# Nanobody substitutions against a mycobacterial monooxygenase

The target is the antibiotic biosynthesis monooxygenase of Mycolicibacterium bacteremicum.

Target sequence: MSVTVLLELRFQPDAVDRAREVMGRALTDTRAFAGNVVTDVLIDEDDETHWIIYEVWESVDHDEAYRAFRAGEGKLTDLPPLLAAPPNKTRYTTSDV

Starting nanobody, numbered sequentially along the chain: QVQLQESGGGLVQPGGSLRLSCTASESIFSLNYMGWYRQISGKERELVARIWIFDGYTDYSDSVKGRFTITRDNTKNTVYLQMNSLKRGDTAVYYCNAQRFRGSGNYEIWGQGTQVTVSS

Predicted starting complex, target first:
Amino acid sequence: MSVTVLLELRFQPDAVDRAREVMGRALTDTRAFAGNVVTDVLIDEDDETHWIIYEVWESVDHDEAYRAFRAGEGKLTDLPPLLAAPPNKTRYTTSDV
Amino acid sequence: QVQLQESGGGLVQPGGSLRLSCTASESIFSLNYMGWYRQISGKERELVARIWIFDGYTDYSDSVKGRFTITRDNTKNTVYLQMNSLKRGDTAVYYCNAQRFRGSGNYEIWGQGTQVTVSS
């Protein structure tokens, strides 16, 4: 069953240009990872430092394999210094309503 | 539901060390964070240490900074709290805590607590 993840990121005010560079490279890997259906960057119209990364995965197992990759081999050491707050993640199932 | 299993509490002398562990019954990657709160007798539960799963960022209360260290083992779905230079004021029930994410709202999960007593 596919799942949708919303990853909320809040960047420091002076970090947005670097965030675009870091996330651009990172999300290339994300979009290529086994089970990624789609990954989009959503940027708050009123606050360019506030992003939602919209991700659809084929299953919970695919989402969790991707997270394990980022916890180890695929760790993004350049990302945490750019954040103003810890990331927040929520996960949903998809409905055909 | 996700369950948290704590271990490692006990009696220790001032200046001593203990290591607490907490294991989640499902993948740590279903959680936003794991960590520890404590309840000193007669007081409200307070944050001790927390690790955010996405990026490994850690929060510590001021009263434990430099003495306590939180770490994780993702393959065992476990976090550890290394408590060094323990003081009598660290005597409390220590609760493992996690936040599981889900759509309409993330929710908190609590262990049953483990007693840490610092006494000579």

All structures and binding effects described here are computer predictions, not laboratory measurements.

## Mutant 1: N32L, F101I, R102I

The nanobody's N32, in CDR1, hydrogen-bonds to target N88 and the K89 backbone. In CDR3, F101 rests on target K89, T90 and R91, while R102 grazes T90 and R91. Is this mutant a predicted downgrade from the parent sequence?

Result: Yes, a downgrade. No reliable binding pose emerges. Leucine's side chain cannot form asparagine's hydrogen bonds, which may contribute.

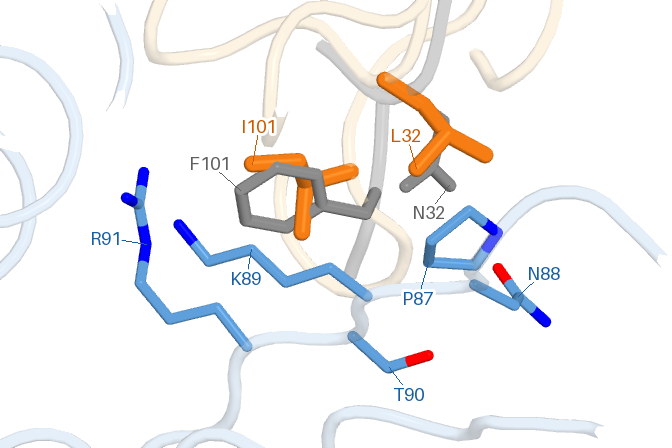
F101I and N32L near target P87 to R91, with old side chains in gray, new ones in orange and target residues in blue. Throughout, dashed lines are the polar contacts of just the one model drawn; the discussion ignores those that don't recur across predictions.

## Mutant 2: S30K, Y57S, N106S

The nanobody's S30 brushes target E64 and R91, Y57 in CDR2 lies against target P86, and N106 hydrogen-bonds to target N88. Is the prediction better, worse or a tie?

Result: Much worse, with no dependable pose. The serines remove a packing ring and shorten a hydrogen-bonding side chain, and either loss could matter.

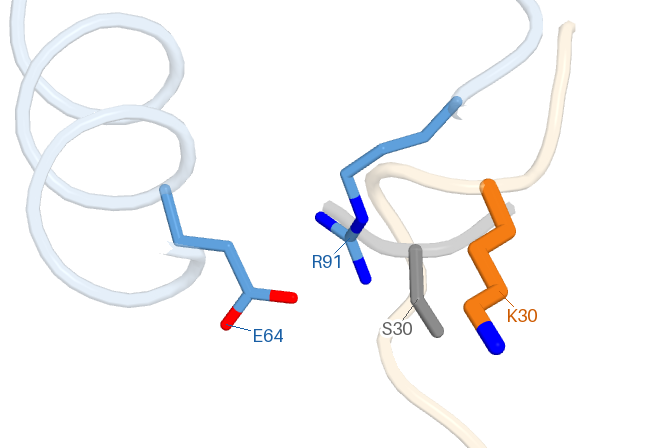
S30K with target E64 and R91.

## Mutant 3: F101E, G103N

The nanobody's F101 covers target K89 to R91, and G103 uses its backbone to hydrogen-bond with target R91 and Y92. What binding outcome is expected?

Result: Likely impaired relative to the parent sequence. The model cannot place this mutant confidently. Glutamate might seem to suit K89 and R91, but any benefit may be outweighed by losing the ring or glycine's flexibility.

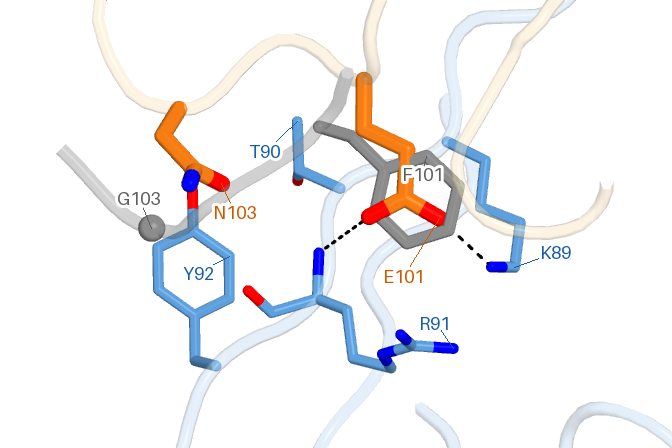
F101E and G103N beside target K89, T90, R91 and Y92.

## Mutant 4: F29D, R102I, N106S

The nanobody's F29 sits on the target helix bearing E64, R67, A68 and A71. R102 skims target T90 and R91, and N106 bonds to target N88. What do these substitutions do to the modelled interaction?

Result: They loosen it, and the pose becomes uncertain. Aspartate plausibly suits the helix poorly, offering little surface to the alanines and placing negative charge near E64.

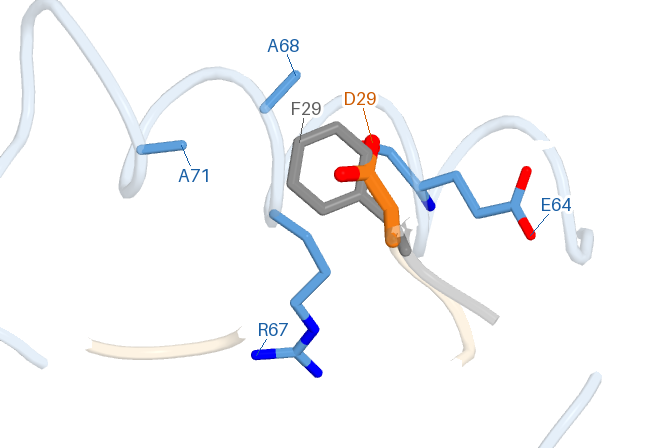
F29D, laid onto the earlier design's pose, with target E64, R67, A68 and A71.

## Mutant 5: F54I, D55F

In CDR2, the nanobody's F54 contacts target L7, L79 and P87, while D55 lies against P87. Should this mutant be considered a downgrade?

Result: No, a predicted upgrade, and it becomes the parent sequence. I54 meets target L7 and K89, and F55 meets L9, L79 and P87. The nanobody's N32 and W52 gain packing on target K89 and P87 respectively, while F101 leaves T90. Replacing a charge with a ring probably suits this leucine- and proline-rich surface, though the two substitutions are not tested separately.

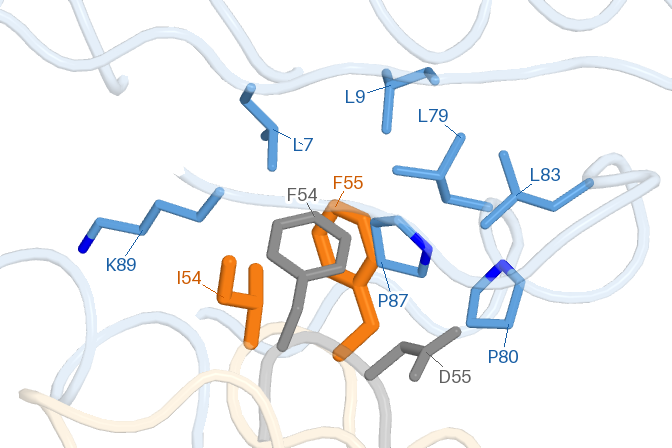
D55F and F54I among target L7, L9, L79, P80, L83, P87 and K89.

## Mutant 6: S27Y, F55L, Y57R

The nanobody's S27 hydrogen-bonds to target E64, F55 contacts target L9, L79 and P87, and Y57 rests on target P86. Which label fits the prediction: better, worse or tie?

Result: Worse, by a wide margin, and without a trustworthy pose. Removing both rings and bringing a charge to the nonpolar patch is a plausible cause.

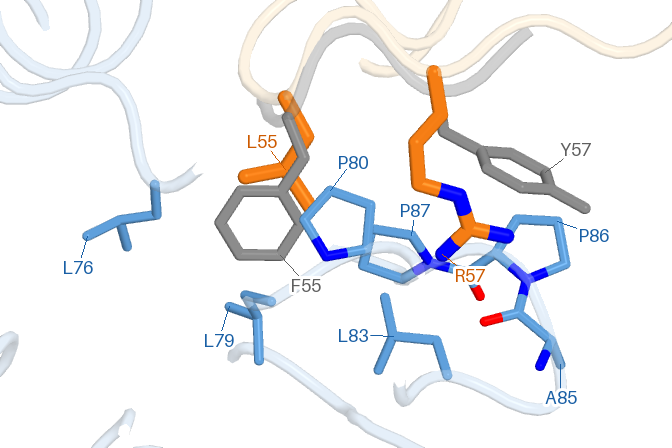
F55L and Y57R, laid onto the earlier design's pose, near target L76, L79, P80, L83, P86 and P87.

## Mutant 7: S27A, S104R

The nanobody's S27 bonds to target E64, and S104 in CDR3 only grazes target Y92. How is binding expected to compare with the parent sequence?

Result: Likely severely impaired. No convincing pose is found. Alanine gives up the hydrogen bond, and arginine adds bulk and positive charge near the strand carrying target R91, but their shares of the loss are unknown.

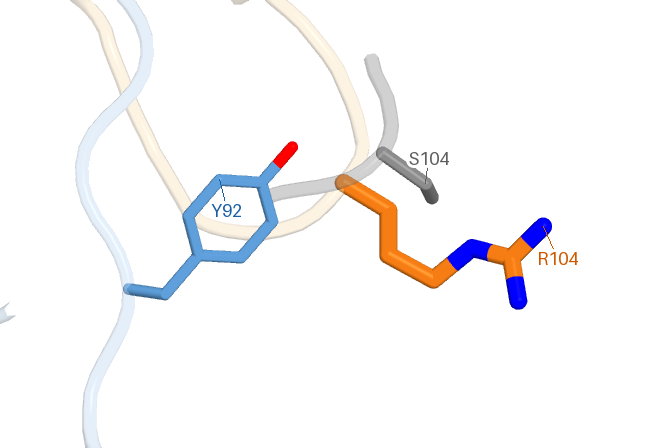
S104R beside target Y92.

## Mutant 8: Y57F, T58L

The nanobody's Y57 lies against target P86, while T58 makes no lasting contact. What happens to the modelled interaction?

Result: It tightens greatly, and this mutant becomes the parent sequence. F57 spreads across target P80, L83, P86 and P87. The nanobody's I54 gains target P87 and F55 gains P80, although W52 loses P87. Without its hydroxyl, the ring can presumably settle further into the hydrophobic patch. L58 makes no steady contact, but an indirect contribution remains possible.

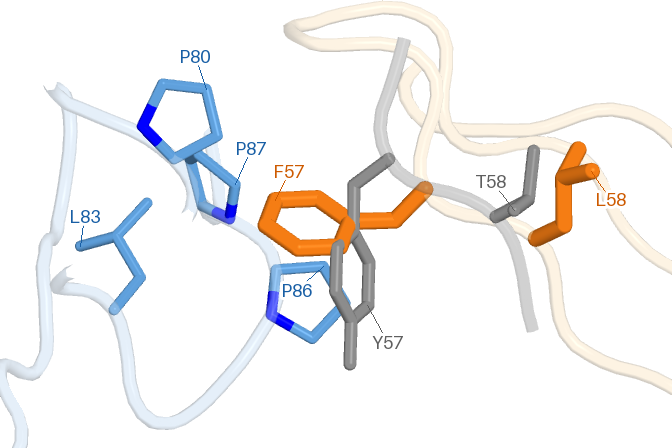
Y57F and T58L with target P80, L83, P86 and P87.

## Mutant 9: S30A, N32Y, F101G

The nanobody's S30 lightly touches target E64 and R91, N32 bonds to target N88 and the K89 backbone, and F101 contacts target K89 and R91. Is a downgrade predicted?

Result: Yes, a large one, with no reliable pose. Tyrosine may be too bulky for asparagine's hydrogen-bonding site, and glycine leaves no side chain to cover the target strand.

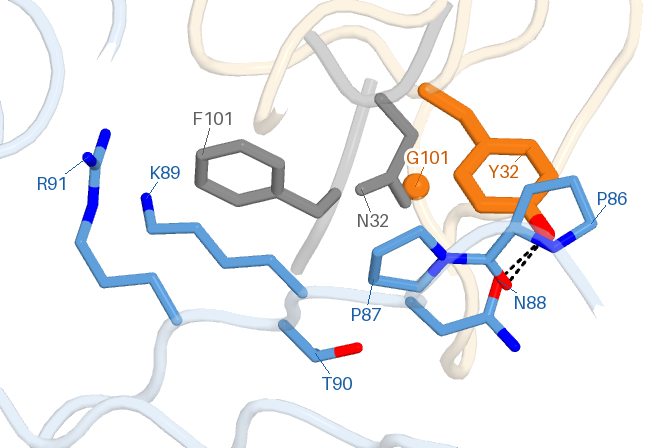
N32Y and F101G along target P86 to R91.

## Mutant 10: S27L, F55I, G103F

The nanobody's S27 now just brushes target E64. F55 nestles among target L76, L79, P80, L83 and P87, and the G103 backbone bonds to target R91 and Y92. Does the model rate this better, worse or tied?

Result: Far worse, and the pose is unresolved. Isoleucine probably cannot span the surface that F55 covers, and phenylalanine could distort the CDR3 backbone.

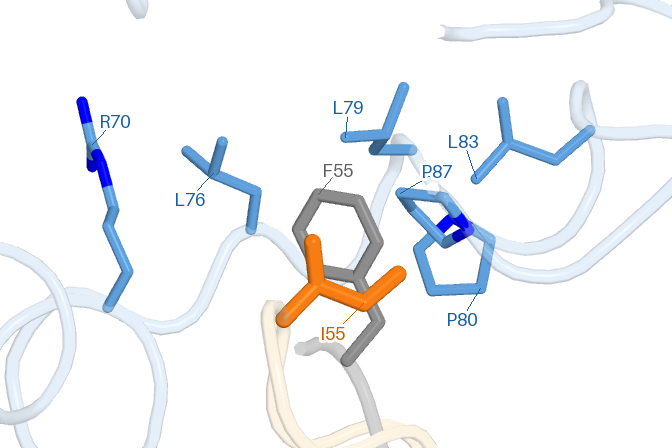
F55I among target R70, L76, L79, P80, L83 and P87.

## Mutant 11: I54M, F57V

The nanobody's I54 contacts target P87 and K89, and F57 covers target P80, L83, P86 and P87. What is the expected effect on binding?

Result: Likely much impaired. M54 reaches target L7, R67 and P87, but V57 only skims P80, L83 and P87. The nanobody's F55 gains target L7 while losing P80 and L83. Both replacements are hydrophobic, so size and shape seem to matter too: valine appears too short for this patch.

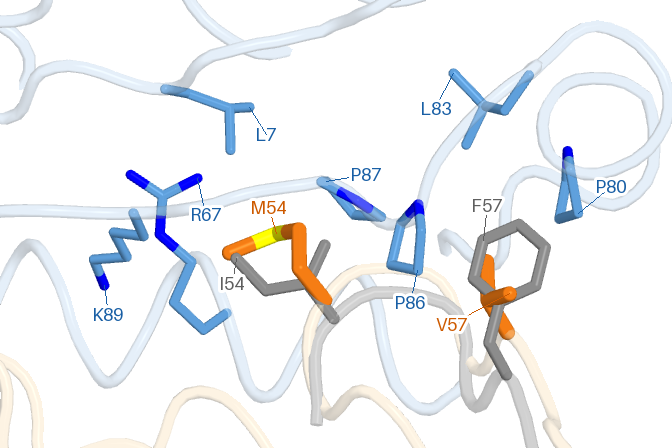
I54M and F57V with target L7, R67, P80, L83, P86, P87 and K89.

## Mutant 12: W52M, R100Q

The nanobody's W52, in CDR2, rests on target P86, while R100, in CDR3, sits near the like-charged target R91. What does this pair do to the predicted interaction?

Result: It loosens it sharply. The pose shifts, with M52 on target P87 and Q100 out of steady contact. The nanobody's S27 bonds to target E64, Y33 meets P86 and the G56 backbone bonds to K75, but F29 loses A71, I54 loses P87 and F55 loses P80. Tryptophan may hold the orientation, and any relief of repulsion fails to compensate.

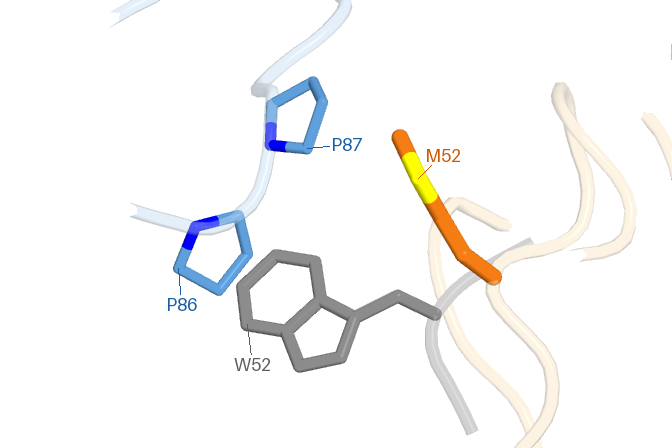
W52M beside target P86 and P87.

## Mutant 13: W52R, Q99E

The nanobody's W52 lies on target P86, and Q99 grazes target N88. Does the model consider this mutant a downgrade?

Result: Yes, a steep one, with no dependable pose. Like mutant 12, it lacks tryptophan at 52, which suggests that a broad ring suits the proline, though neither mutant changes this position alone.

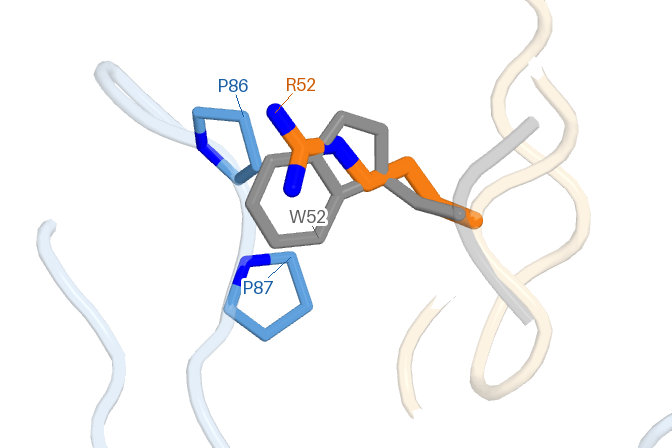
W52R beside target P86 and P87.

## Mutant 14: S27N, F101K, Y107E

The nanobody's S27 brushes target E64, F101 contacts target K89 and R91, and Y107 in CDR3 has no lasting contact. Is the prediction better, worse or a tie?

Result: Better, so this becomes the parent sequence. N27 packs against target E64, K101 lies along target N88 and T90, and E107 makes no steady contact. The nanobody's F29 loses E64 but gains a backbone hydrogen bond to target K89. R100 no longer sits close to target R91, and G103 loses its backbone bond to that residue. A rearranged CDR3 with less repulsion may explain the gain, but no single substitution can be credited.

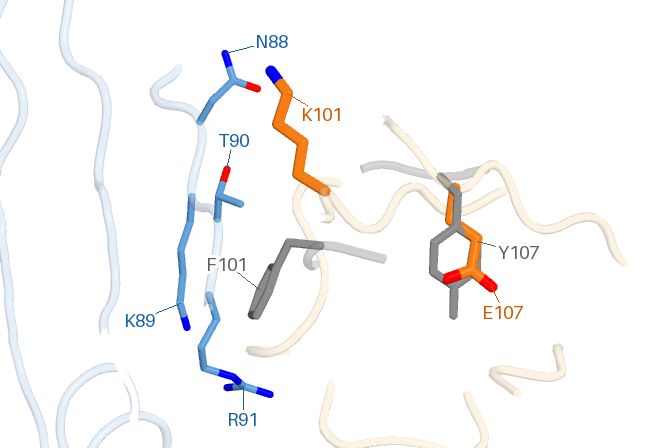
F101K and Y107E with target N88, K89, T90 and R91.

## Mutant 15: N27S, R102I

The nanobody's N27 rests against target E64, and R102 skims target T90. How should binding compare with the parent sequence?

Result: It is predicted to be greatly impaired. S27 hydrogen-bonds to target E64, the nanobody's F29 regains E64, and I102 has no steady contact. These contacts do not explain the loss. R102I also appears in the unsuccessful mutants 1 and 4, making it a suspect, though it is never tested alone.

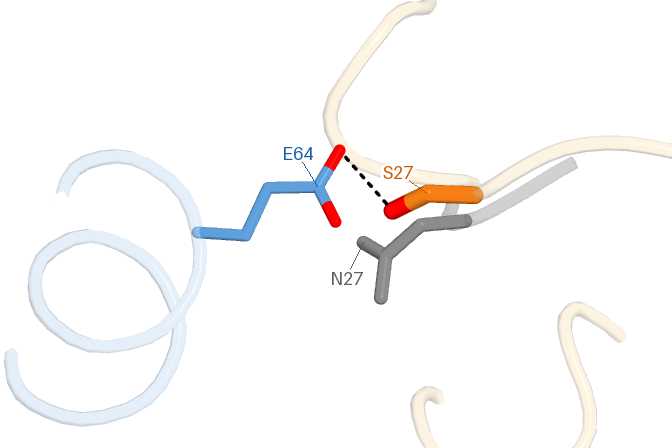
N27S beside target E64.

## Mutant 16: F29N, S30T

The nanobody's F29 covers target R67, A68 and A71, and its backbone bonds to target K89. S30 grazes target E64 and R91. How does the modelled interaction respond?

Result: It loosens markedly, leaving no convincing pose. As with F29D, a small polar side chain probably cannot replace the ring on the helix, although S30T may contribute.

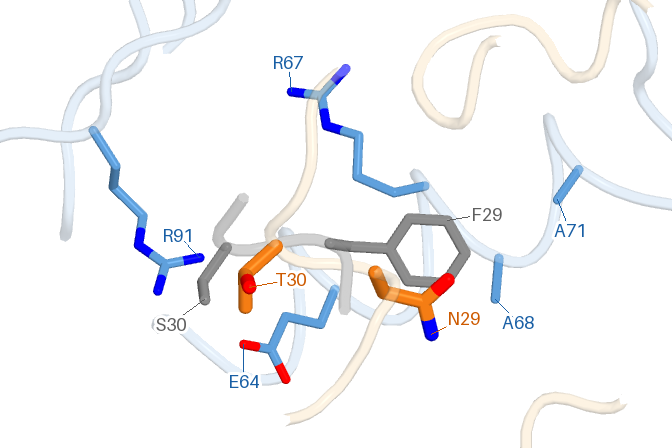
F29N and S30T with target E64, R67, A68, A71 and R91.

## Mutant 17: F29Y, K101R

The nanobody's F29 contacts target R67, A68, A71 and K89, while K101 lies along target N88 and T90. Is this a predicted downgrade?

Result: Yes, a downgrade. Y29 and R101 keep the same partners, including the backbone bond to K89, so the contacts offer no explanation. The added hydroxyl or the broader charged group may fit less comfortably.

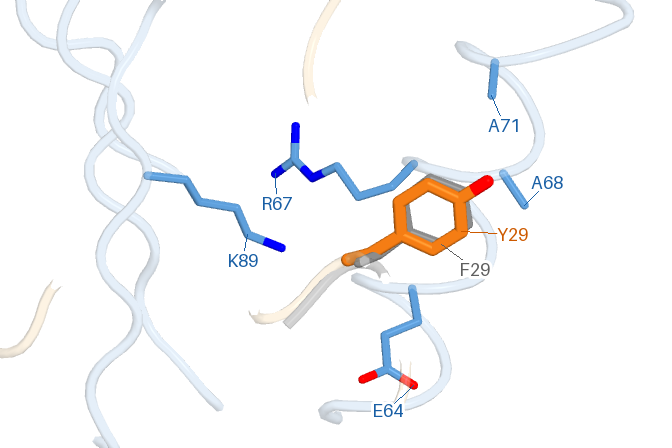
F29Y with target E64, R67, A68, A71 and K89.

## Mutant 18: S30Q, I54R

The nanobody's S30 lightly touches target E64 and R91, and I54 rests on target P87. Does the prediction come out better, worse or tied?

Result: Much worse, with no reliable pose. Arginine would put a long, charged side chain at a hydrophobic contact near target K89, and glutamine may crowd the space around position 30.

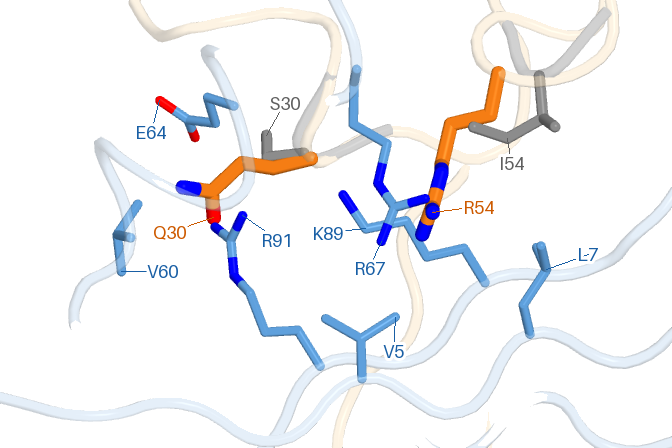
I54R and S30Q, laid onto the earlier design's pose, near target L7, E64, R67, K89 and R91.

## The best design and what the target favors

Mutant 14 is the best overall, carrying S27N, F54I, D55F, Y57F, T58L, F101K and Y107E. It is predicted to bind far better than the starting nanobody, with moderate confidence in its interface.

Final sequence: QVQLQESGGGLVQPGGSLRLSCTASENIFSLNYMGWYRQISGKERELVARIWIIFGFLDYSDSVKGRFTITRDNTKNTVYLQMNSLKRGDTAVYYCNAQRKRGSGNEEIWGQGTQVTVSS

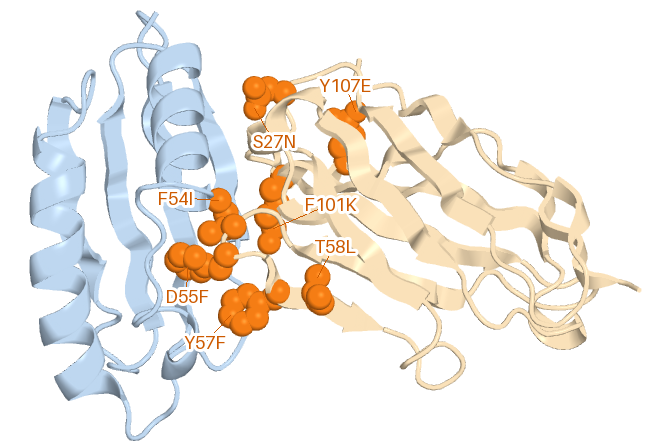
The final complex, with the target in pale blue, the nanobody in pale orange and side chains that differ from the start as orange spheres.

The predictions favor a hydrophobic CDR2 against target L79, P80, L83, P86 and P87: tryptophan at 52, isoleucine at 54, and phenylalanines at 55 and 57. In CDR1, they favor F29 on the target helix at R67, A68 and A71, N27 against target E64, and N32 hydrogen-bonding to the target K89 backbone. In CDR3, they favor K101 along target N88 and T90.

Because substitutions always come in groups, the cautions are inferences. The predictions argue against charge in the CDR2 patch, smaller replacements for its rings, polar groups at 29 and bulky hydrophobic residues at 32. They also favor keeping the nanobody's S30, R102 and G103, since every mutant that replaces one of them fares worse.